Researcher: A valine on one of the target's strands offers its backbone for hydrogen bonding, right beside a cluster of hydrophobic helix residues. The target is a DUF4864 domain-containing protein from Rhodobacterales, and the binder is a nanobody, numbered sequentially rather than by an antibody scheme.

Target: MFRPMIAAMLFLAGLSFSHPARADDPAAIEAVILSQIDAFRADDFDTAFTFASPNIRRIFRTPDRFGQMVREGYPMVWRPASVQFAPLIEAPDGWVQRVLFTDADGRLHIARYQMIRDGGAWRIDGVALERDAQQGV

Starting nanobody: QVQLVESGGGLVQVGGSLRLSCVVSGSFADYYAMGWYRQAPGKRREMVADIYSDGTTNYAGSVKGRFTISRDNAKKTSYLQMNNVKPEDTGVYYCRLRTYFSYWGQGTQVTVSS

Co-folded model of the target and the binder:
Amino acid sequence: MFRPMIAAMLFLAGLSFSHPARADDPAAIEAVILSQIDAFRADDFDTAFTFASPNIRRIFRTPDRFGQMVREGYPMVWRPASVQFAPLIEAPDGWVQRVLFTDADGRLHIARYQMIRDGGAWRIDGVALERDAQQGV
Amino acid sequence: QVQLVESGGGLVQVGGSLRLSCVVSGSFADYYAMGWYRQAPGKRREMVADIYSDGTTNYAGSVKGRFTISRDNAKKTSYLQMNNVKPEDTGVYYCRLRTYFSYWGQGTQVTVSS
Repeated sequence: MFRPMIAAMLFLAGLSFSHPARADDPAAIEAVILSQIDAFRADDFDTAFTFASPNIRRIFRTPDRFGQMVREGYPMVWRPASVQFAPLIEAPDGWVQRVLFTDADGRLHIARYQMIRDGGAWRIDGVALERDAQQGV
Repeated sequence: QVQLVESGGGLVQVGGSLRLSCVVSGSFADYYAMGWYRQAPGKRREMVADIYSDGTTNYAGSVKGRFTISRDNAKKTSYLQMNNVKPEDTGVYYCRLRTYFSYWGQGTQVTVSS
């Protein structure tokens, strides 16, 4: 399907564009989320915290507080049985990656990961669970 | 299961004042930020103000100096004091709670009339 995505890499010299998602951004975003989940599985909250945005780091200030929140409140993210990605989308509040988690009991949880670019790297700015999806768009 | 309930919306005259409240109930992390967002018809939802547990605040440029966000941690409540309101402040105002996980209220209408 024709989509006028303007990538940072110019296949023809001289094109100017606003800042849409680049062609490699979906894979980079998925890699960040999977790396954090791998760190959760290893209880490596120092590493897991590095994937969080500056805003999230300001809220928790330490990896230990961050890790405690995840373990106590979000076992489907801490110890998922499976992880699947839906297509990356641009939503009114920025770039959103939906992730489908299966927990240890086999229940499906859908999470919306809000993604931001911090310098040259993608970071996770927050997560919203769609089971409680009375959220406005 | 976290629930956010906004109140205090309504009709206000240009130049007037209004105070919004958001009460949070349920079980959530000890460290969180609270915020207010708004959406005018046909427009994107935009940040208005945020306040962190250490008292740090951020404001959208369009409301800085006119709106003040505050919080009462004991009551799990955030307040948005809206002073000198303008027609462009009209919209649905949503409360947001942020841990790593994010929660939204259902919104309260603010209408600024001349």

How do they meet?

Modeller: Every structure and outcome here is a computed prediction, untested by experiment. That valine is Val127, and it pairs with the backbone of the nanobody's CDR3. CDR1 lies against the target's Ile59, Phe60, Arg65 and Met69, while CDR2 meets Arg58, Ile59 and Arg61. Each round is compared with the template, the best design so far.

Researcher: The first mutation is S102R, in CDR3, where the serine makes a backbone hydrogen bond with the target's Val127. What happens?

Modeller: Computed binding goes down, and the variant has no reliable placement. A long, charged side chain may be hard to fit where the backbones meet. The serine stays.

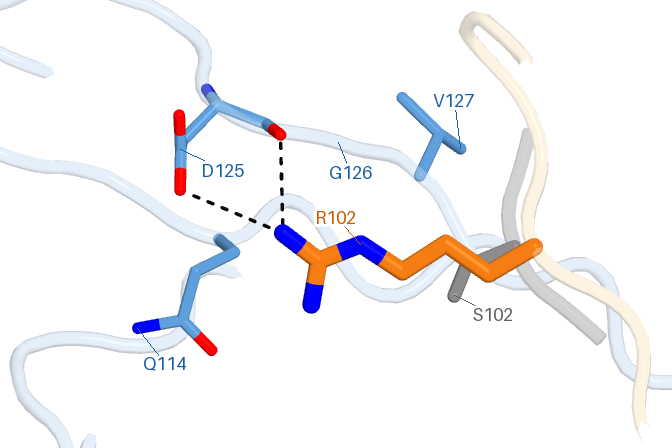
S102R near the target's Asp125, Gly126 and Val127, with the old side chain gray, the new one orange and target residues blue. Each close-up shows one of several predicted models, with close polar atoms joined by dashes; only those that persist from model to model count as bonds in the text.

Researcher: What about A33F+T99D? Ala33 in CDR1 touches the target's Ile59, and Thr99 in CDR3 grazes its Ile56, Ile59, Phe60 and Tyr74.

Modeller: The pair is computed to be unfavorable and is dropped. Its pose is uncertain. The ring could be too bulky, or the charge could suit those hydrophobic neighbors poorly, but the effects cannot be separated.

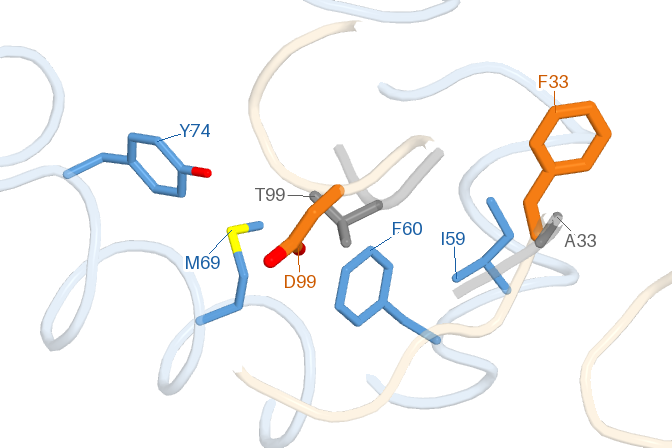
A33F+T99D laid onto the template's pose, with the target's Ile59, Phe60, Met69 and Tyr74.

Researcher: Next is Y31D+F101G. Tyr31 in CDR1 lies against the target's Ile59, Phe60 and Arg65, hydrogen bonding to the arginine. Phe101 in CDR3 contacts its Met69, Tyr74, Val77, Val127 and Leu129.

Modeller: The modelled interface improves greatly, and this becomes the template. Asp31 keeps the Ile59 and Phe60 contacts and forms a salt bridge with Arg65. Gly101 hydrogen bonds through its backbone to Tyr74 and to the backbone of Val127. The binder's Tyr100 gains contact with Tyr74, though its Arg98 loses a hydrogen bond to the target's Asp125 backbone. Charge pairing may help, and removing the phenyl ring may let CDR3 settle closer, but neither mutation can be credited alone.

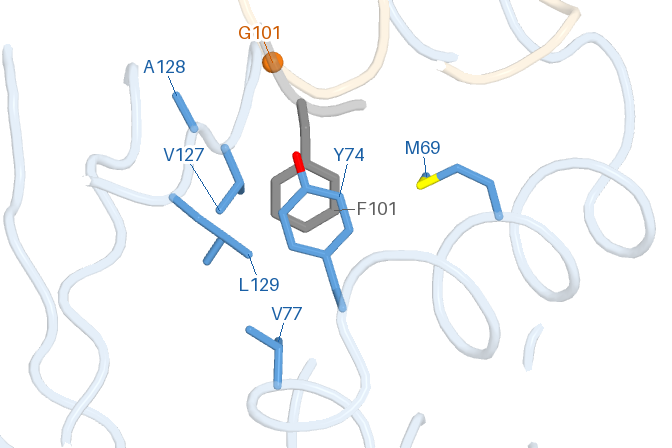
F101G with the target's Met69, Tyr74, Val77, Val127 and Leu129.

Researcher: Then D31Y+Y100R. Asp31 has that salt bridge. Tyr100 sits in a target pocket formed by Ile56, Phe60, Phe66, Met69, Tyr74, Ile124, Gly126 and Val127, hydrogen bonding to Gln36 and pairing its backbone with Val127.

Modeller: This is expected to be a much weaker binder, so the template stands. No dependable pose emerges. The variant removes the acid facing Arg65 and offers a charge to a greasy pocket, and either could be costly.

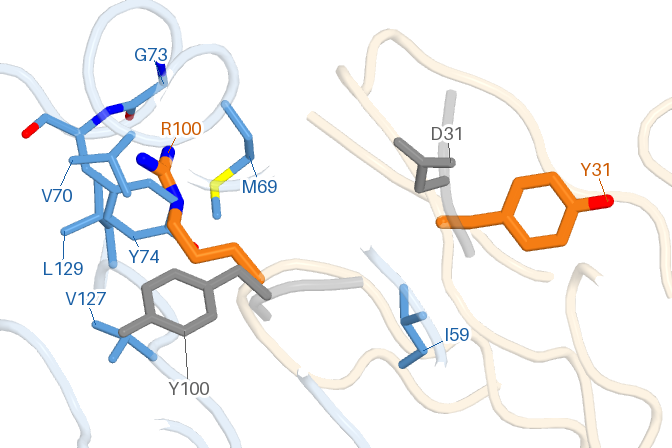
D31Y+Y100R laid onto the template's pose, with the target's Ile59, Met69, Val70 and Tyr74.

Researcher: And D54Y+Y100N? Asp54 in CDR2 only brushes the target's Arg61, while Tyr100 occupies the pocket.

Modeller: Computed binding falls sharply, and neither mutation is kept. The binder's position is unresolved. Asparagine is small and polar, so it would probably leave the pocket underfilled, although Tyr54 may contribute too.

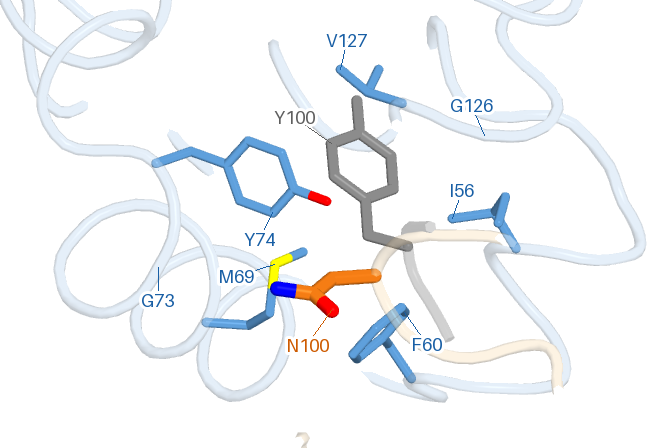
Y100N laid onto the template's pose, with the target's Ile56, Phe60, Met69 and Tyr74.

Researcher: Y52K+Y100R changes the pocket tyrosine along with Tyr52 in CDR2, which hydrogen bonds to the target's Asn55 and rests against Arg58 and Ile59.

Modeller: The modelled interface deteriorates badly, leaving the template unchanged. Again the docking is uncertain. Lysine would bring positive charge near Arg58, and arginine would replace the ring in the pocket; both are plausible penalties.

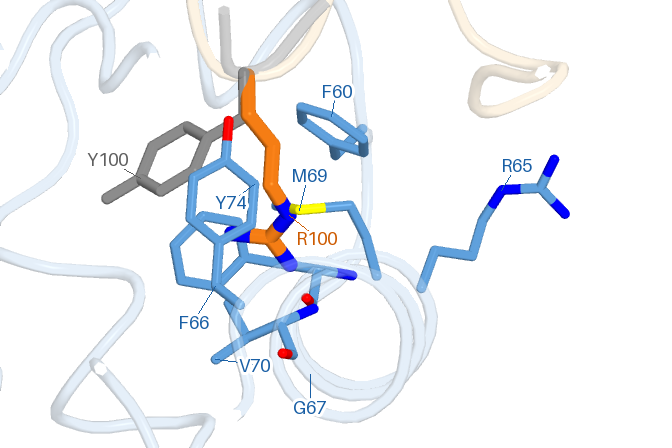
Y100R laid onto the template's pose, with the target's Phe60, Phe66, Met69 and Tyr74.

Researcher: How does D31L+Y100T fare? It replaces the aspartate paired with the target's Arg65 and the tyrosine in the pocket.

Modeller: It is computed to be strongly unfavorable and is set aside, with no trustworthy pose. Leucine cannot form a salt bridge, and threonine has little reach. All these pairs that remove the ring at 100 do poorly, which suggests it matters, though none isolates it.

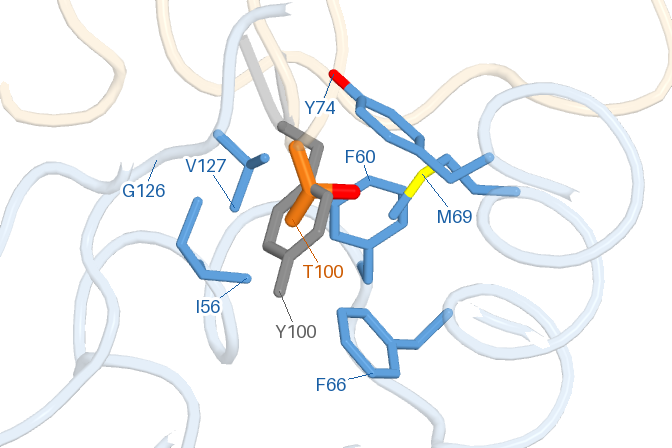
Y100T with the target's Ile56, Phe60, Phe66, Met69 and Tyr74.

Researcher: Now Y100W alone, at the tyrosine that lines the pocket and hydrogen bonds to the target's Gln36.

Modeller: Computed binding goes up, and Trp100 enters the template. It gives up the Gln36 bond and contact with Ile124 and Gly126, but newly reaches the target's Phe40, Val70 and Val77, while keeping the backbone pairing with Val127. The larger indole probably fills the hydrophobic space well enough to outweigh the lost hydrogen bond.

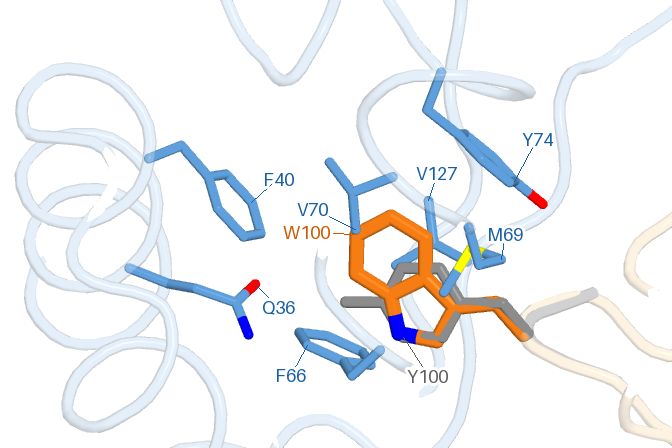
Y100W with the target's Gln36, Phe40, Phe66, Val70 and Tyr74.

Researcher: What does D54T do, given that the aspartate makes only glancing contact with the target's Arg61?

Modeller: It is computed to be neutral, so Asp54 remains. Threonine settles against Arg61, and hydrogen bonds appear from the binder's Tyr52 to the target's Arg58 and from the binder's Arg98 to the target's Asn55. Such peripheral polar contacts may add little because water competes for them.

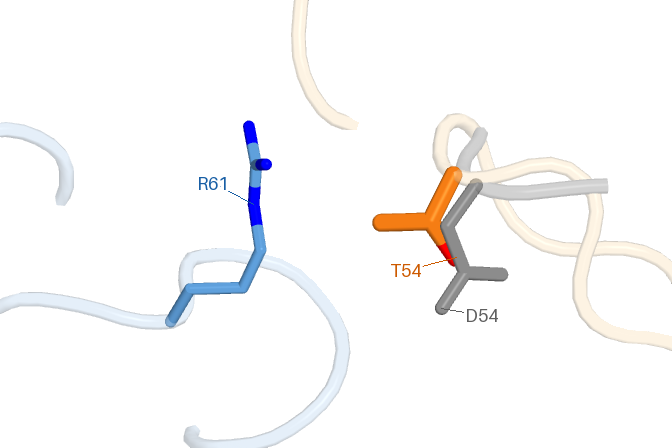
D54T beside the target's Arg61.

Researcher: D54Q+Y103F changes the same aspartate near Arg61, plus Tyr103 in CDR3, which has no consistent target contact in this template.

Modeller: Computed binding is essentially unchanged, and the pair is not adopted. Gln54 just skims Arg61, and Phe103 skims the target's Asp132. Both seem too loosely engaged to matter much.

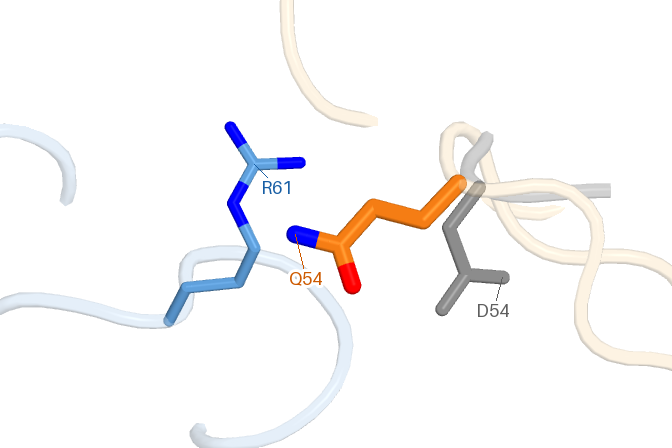
D54Q beside the target's Arg61.

Researcher: And Y52F+T56V, both in CDR2? Tyr52 rests on the target's Arg58 and Ile59, and Thr56 lightly touches Arg58.

Modeller: The modelled interface holds about level, and the template stays. Phe52 preserves both contacts, and Val56 leans on Arg58. The two hydroxyls appear dispensable here, perhaps because the replacements keep similar shapes.

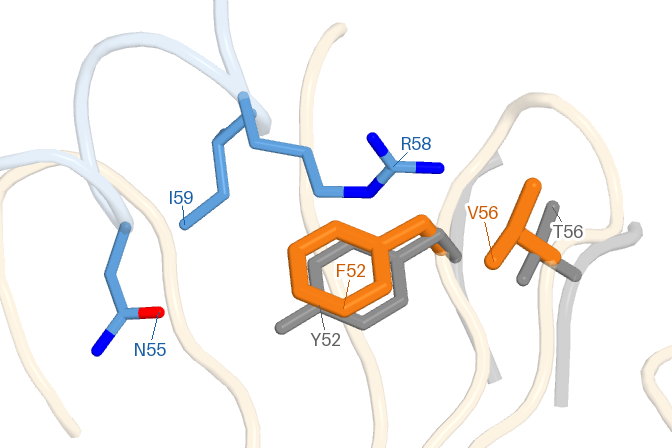
Y52F+T56V with the target's Asn55, Arg58 and Ile59.

Researcher: Y32F is in CDR1, where the tyrosine has only marginal contact with the target's Ile59.

Modeller: This is expected to bind about as well, and Tyr32 is retained. Phenylalanine is just as marginal against Ile59, so the hydroxyl probably does little at the interface.

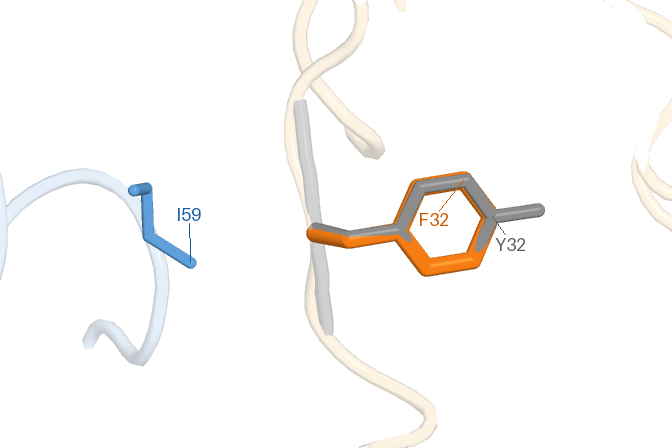
Y32F near the target's Ile59.

Researcher: What about its neighbor, with A33L? The alanine's methyl group touches the target's Ile59.

Modeller: The mutation is computed to be favorable and joins the template. Leucine also contacts Ile59, while the binder's Asp54 gains a salt bridge with the target's Arg58, and Trp100 gains contact with the target's Gly126. A longer aliphatic side chain likely covers Ile59 better and may adjust how the other loops sit.

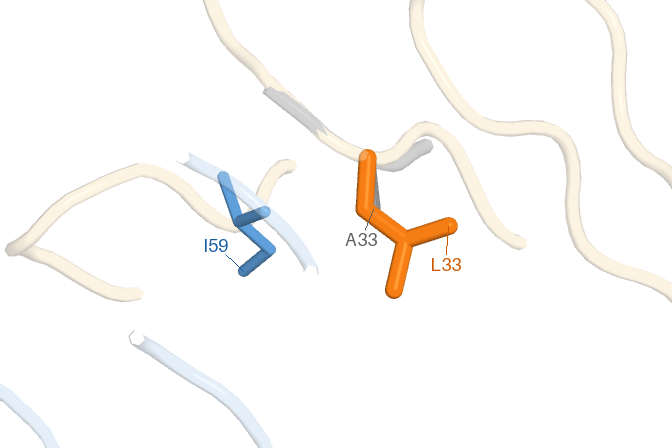
A33L against the target's Ile59.

Researcher: Then L33T, replacing that leucine on the target's Ile59.

Modeller: A weaker binder is expected, so leucine stays. Threonine scarcely reaches Ile59. The binder also loses the contacts of Ala29 with Phe60, Tyr52 with Ile59, and Trp100 with Gly126. This supports the idea that the position needs nonpolar reach.

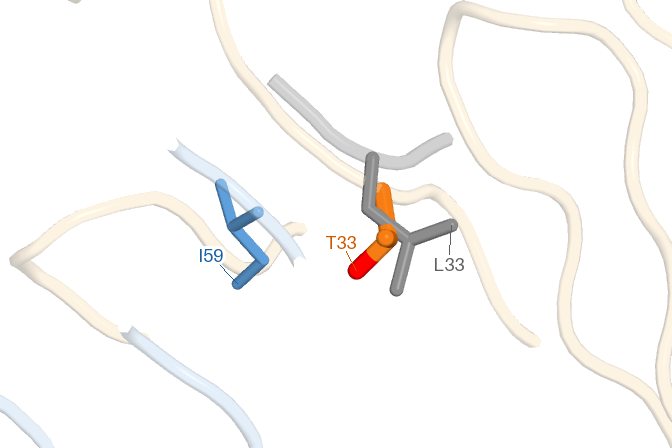
L33T near the target's Ile59.

Researcher: How about T99I in CDR3? The threonine is at the fringe of the target's Ile56, Ile59 and Phe60.

Modeller: Computed binding hardly moves, and Thr99 is kept. Isoleucine makes firmer contact with Phe60, but the binder's Ala29 loses its own contact with that ring. The gain and loss may cancel.

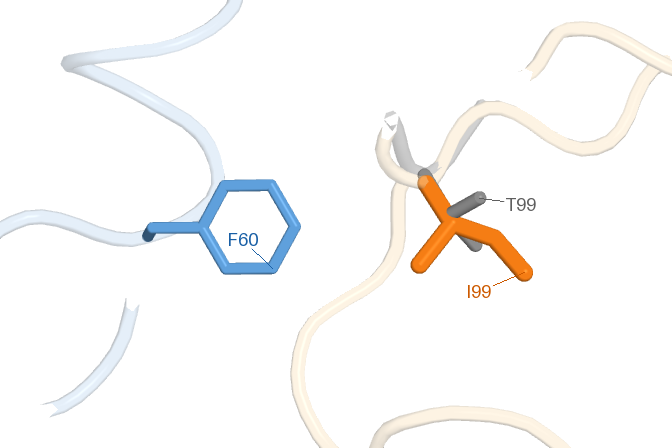
T99I beside the target's Phe60.

Researcher: And A29T in CDR1, where the alanine sits against the target's Phe60 and Met69?

Modeller: The modelled interface deteriorates, and alanine is retained. Thr29 keeps Met69 but loses Phe60, while the binder's Gly101 gains a backbone hydrogen bond to the target's Tyr74. A branched, polar side chain may fit this hydrophobic spot poorly. The contacts alone do not explain it, since Ala29 loses Phe60 in the previous round without a net penalty.

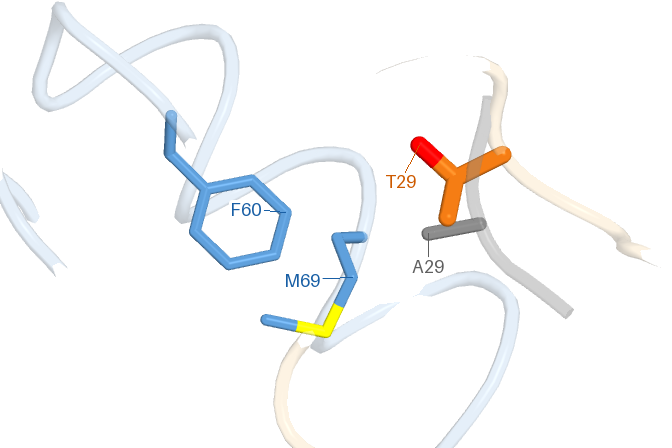
A29T with the target's Phe60 and Met69.

Researcher: Which design comes out best overall?

Modeller: The one carrying Y31D+A33L+Y100W+F101G. It is expected to be a much stronger binder than the start, and its interface is predicted with confidence.

Final nanobody: QVQLVESGGGLVQVGGSLRLSCVVSGSFADDYLMGWYRQAPGKRREMVADIYSDGTTNYAGSVKGRFTISRDNAKKTSYLQMNNVKPEDTGVYYCRLRTWGSYWGQGTQVTVSS

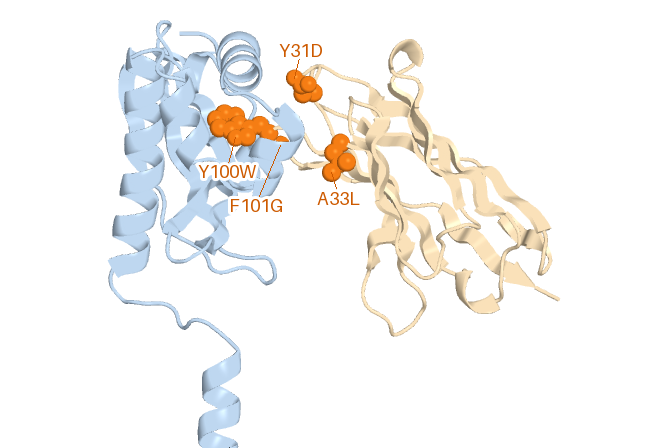
The whole final complex, with the target pale blue, the binder pale orange and the side chains that differ from the start as orange spheres.

Researcher: So what does this target want from a binder?

Modeller: The predictions favor a large aromatic at binder position 100, with tryptophan ahead of tyrosine, filling the pocket around the target's Phe40, Phe60, Phe66, Met69 and Tyr74. The backbone at 100 and 101 pairs with the target's Val127, and the binder's Arg98 forms a salt bridge with the target's Asp125. Glycine at 101 and an aspartate at 31, facing the target's Arg65, are favored as a pair. Leucine at 33 suits the target's Ile59, and alanine at 29 suits its Phe60 and Met69.

Binder positions 32, 52, 54, 56, 99 and 103 tolerate certain substitutions without a predicted gain. The predictions argue against threonine at 29 or 33 and arginine at 102. With less certainty, because they appear only in pairs, they also disfavor phenylalanine at 33 with aspartate at 99, and any exchange of the ring at 100 for a charged or small polar side chain.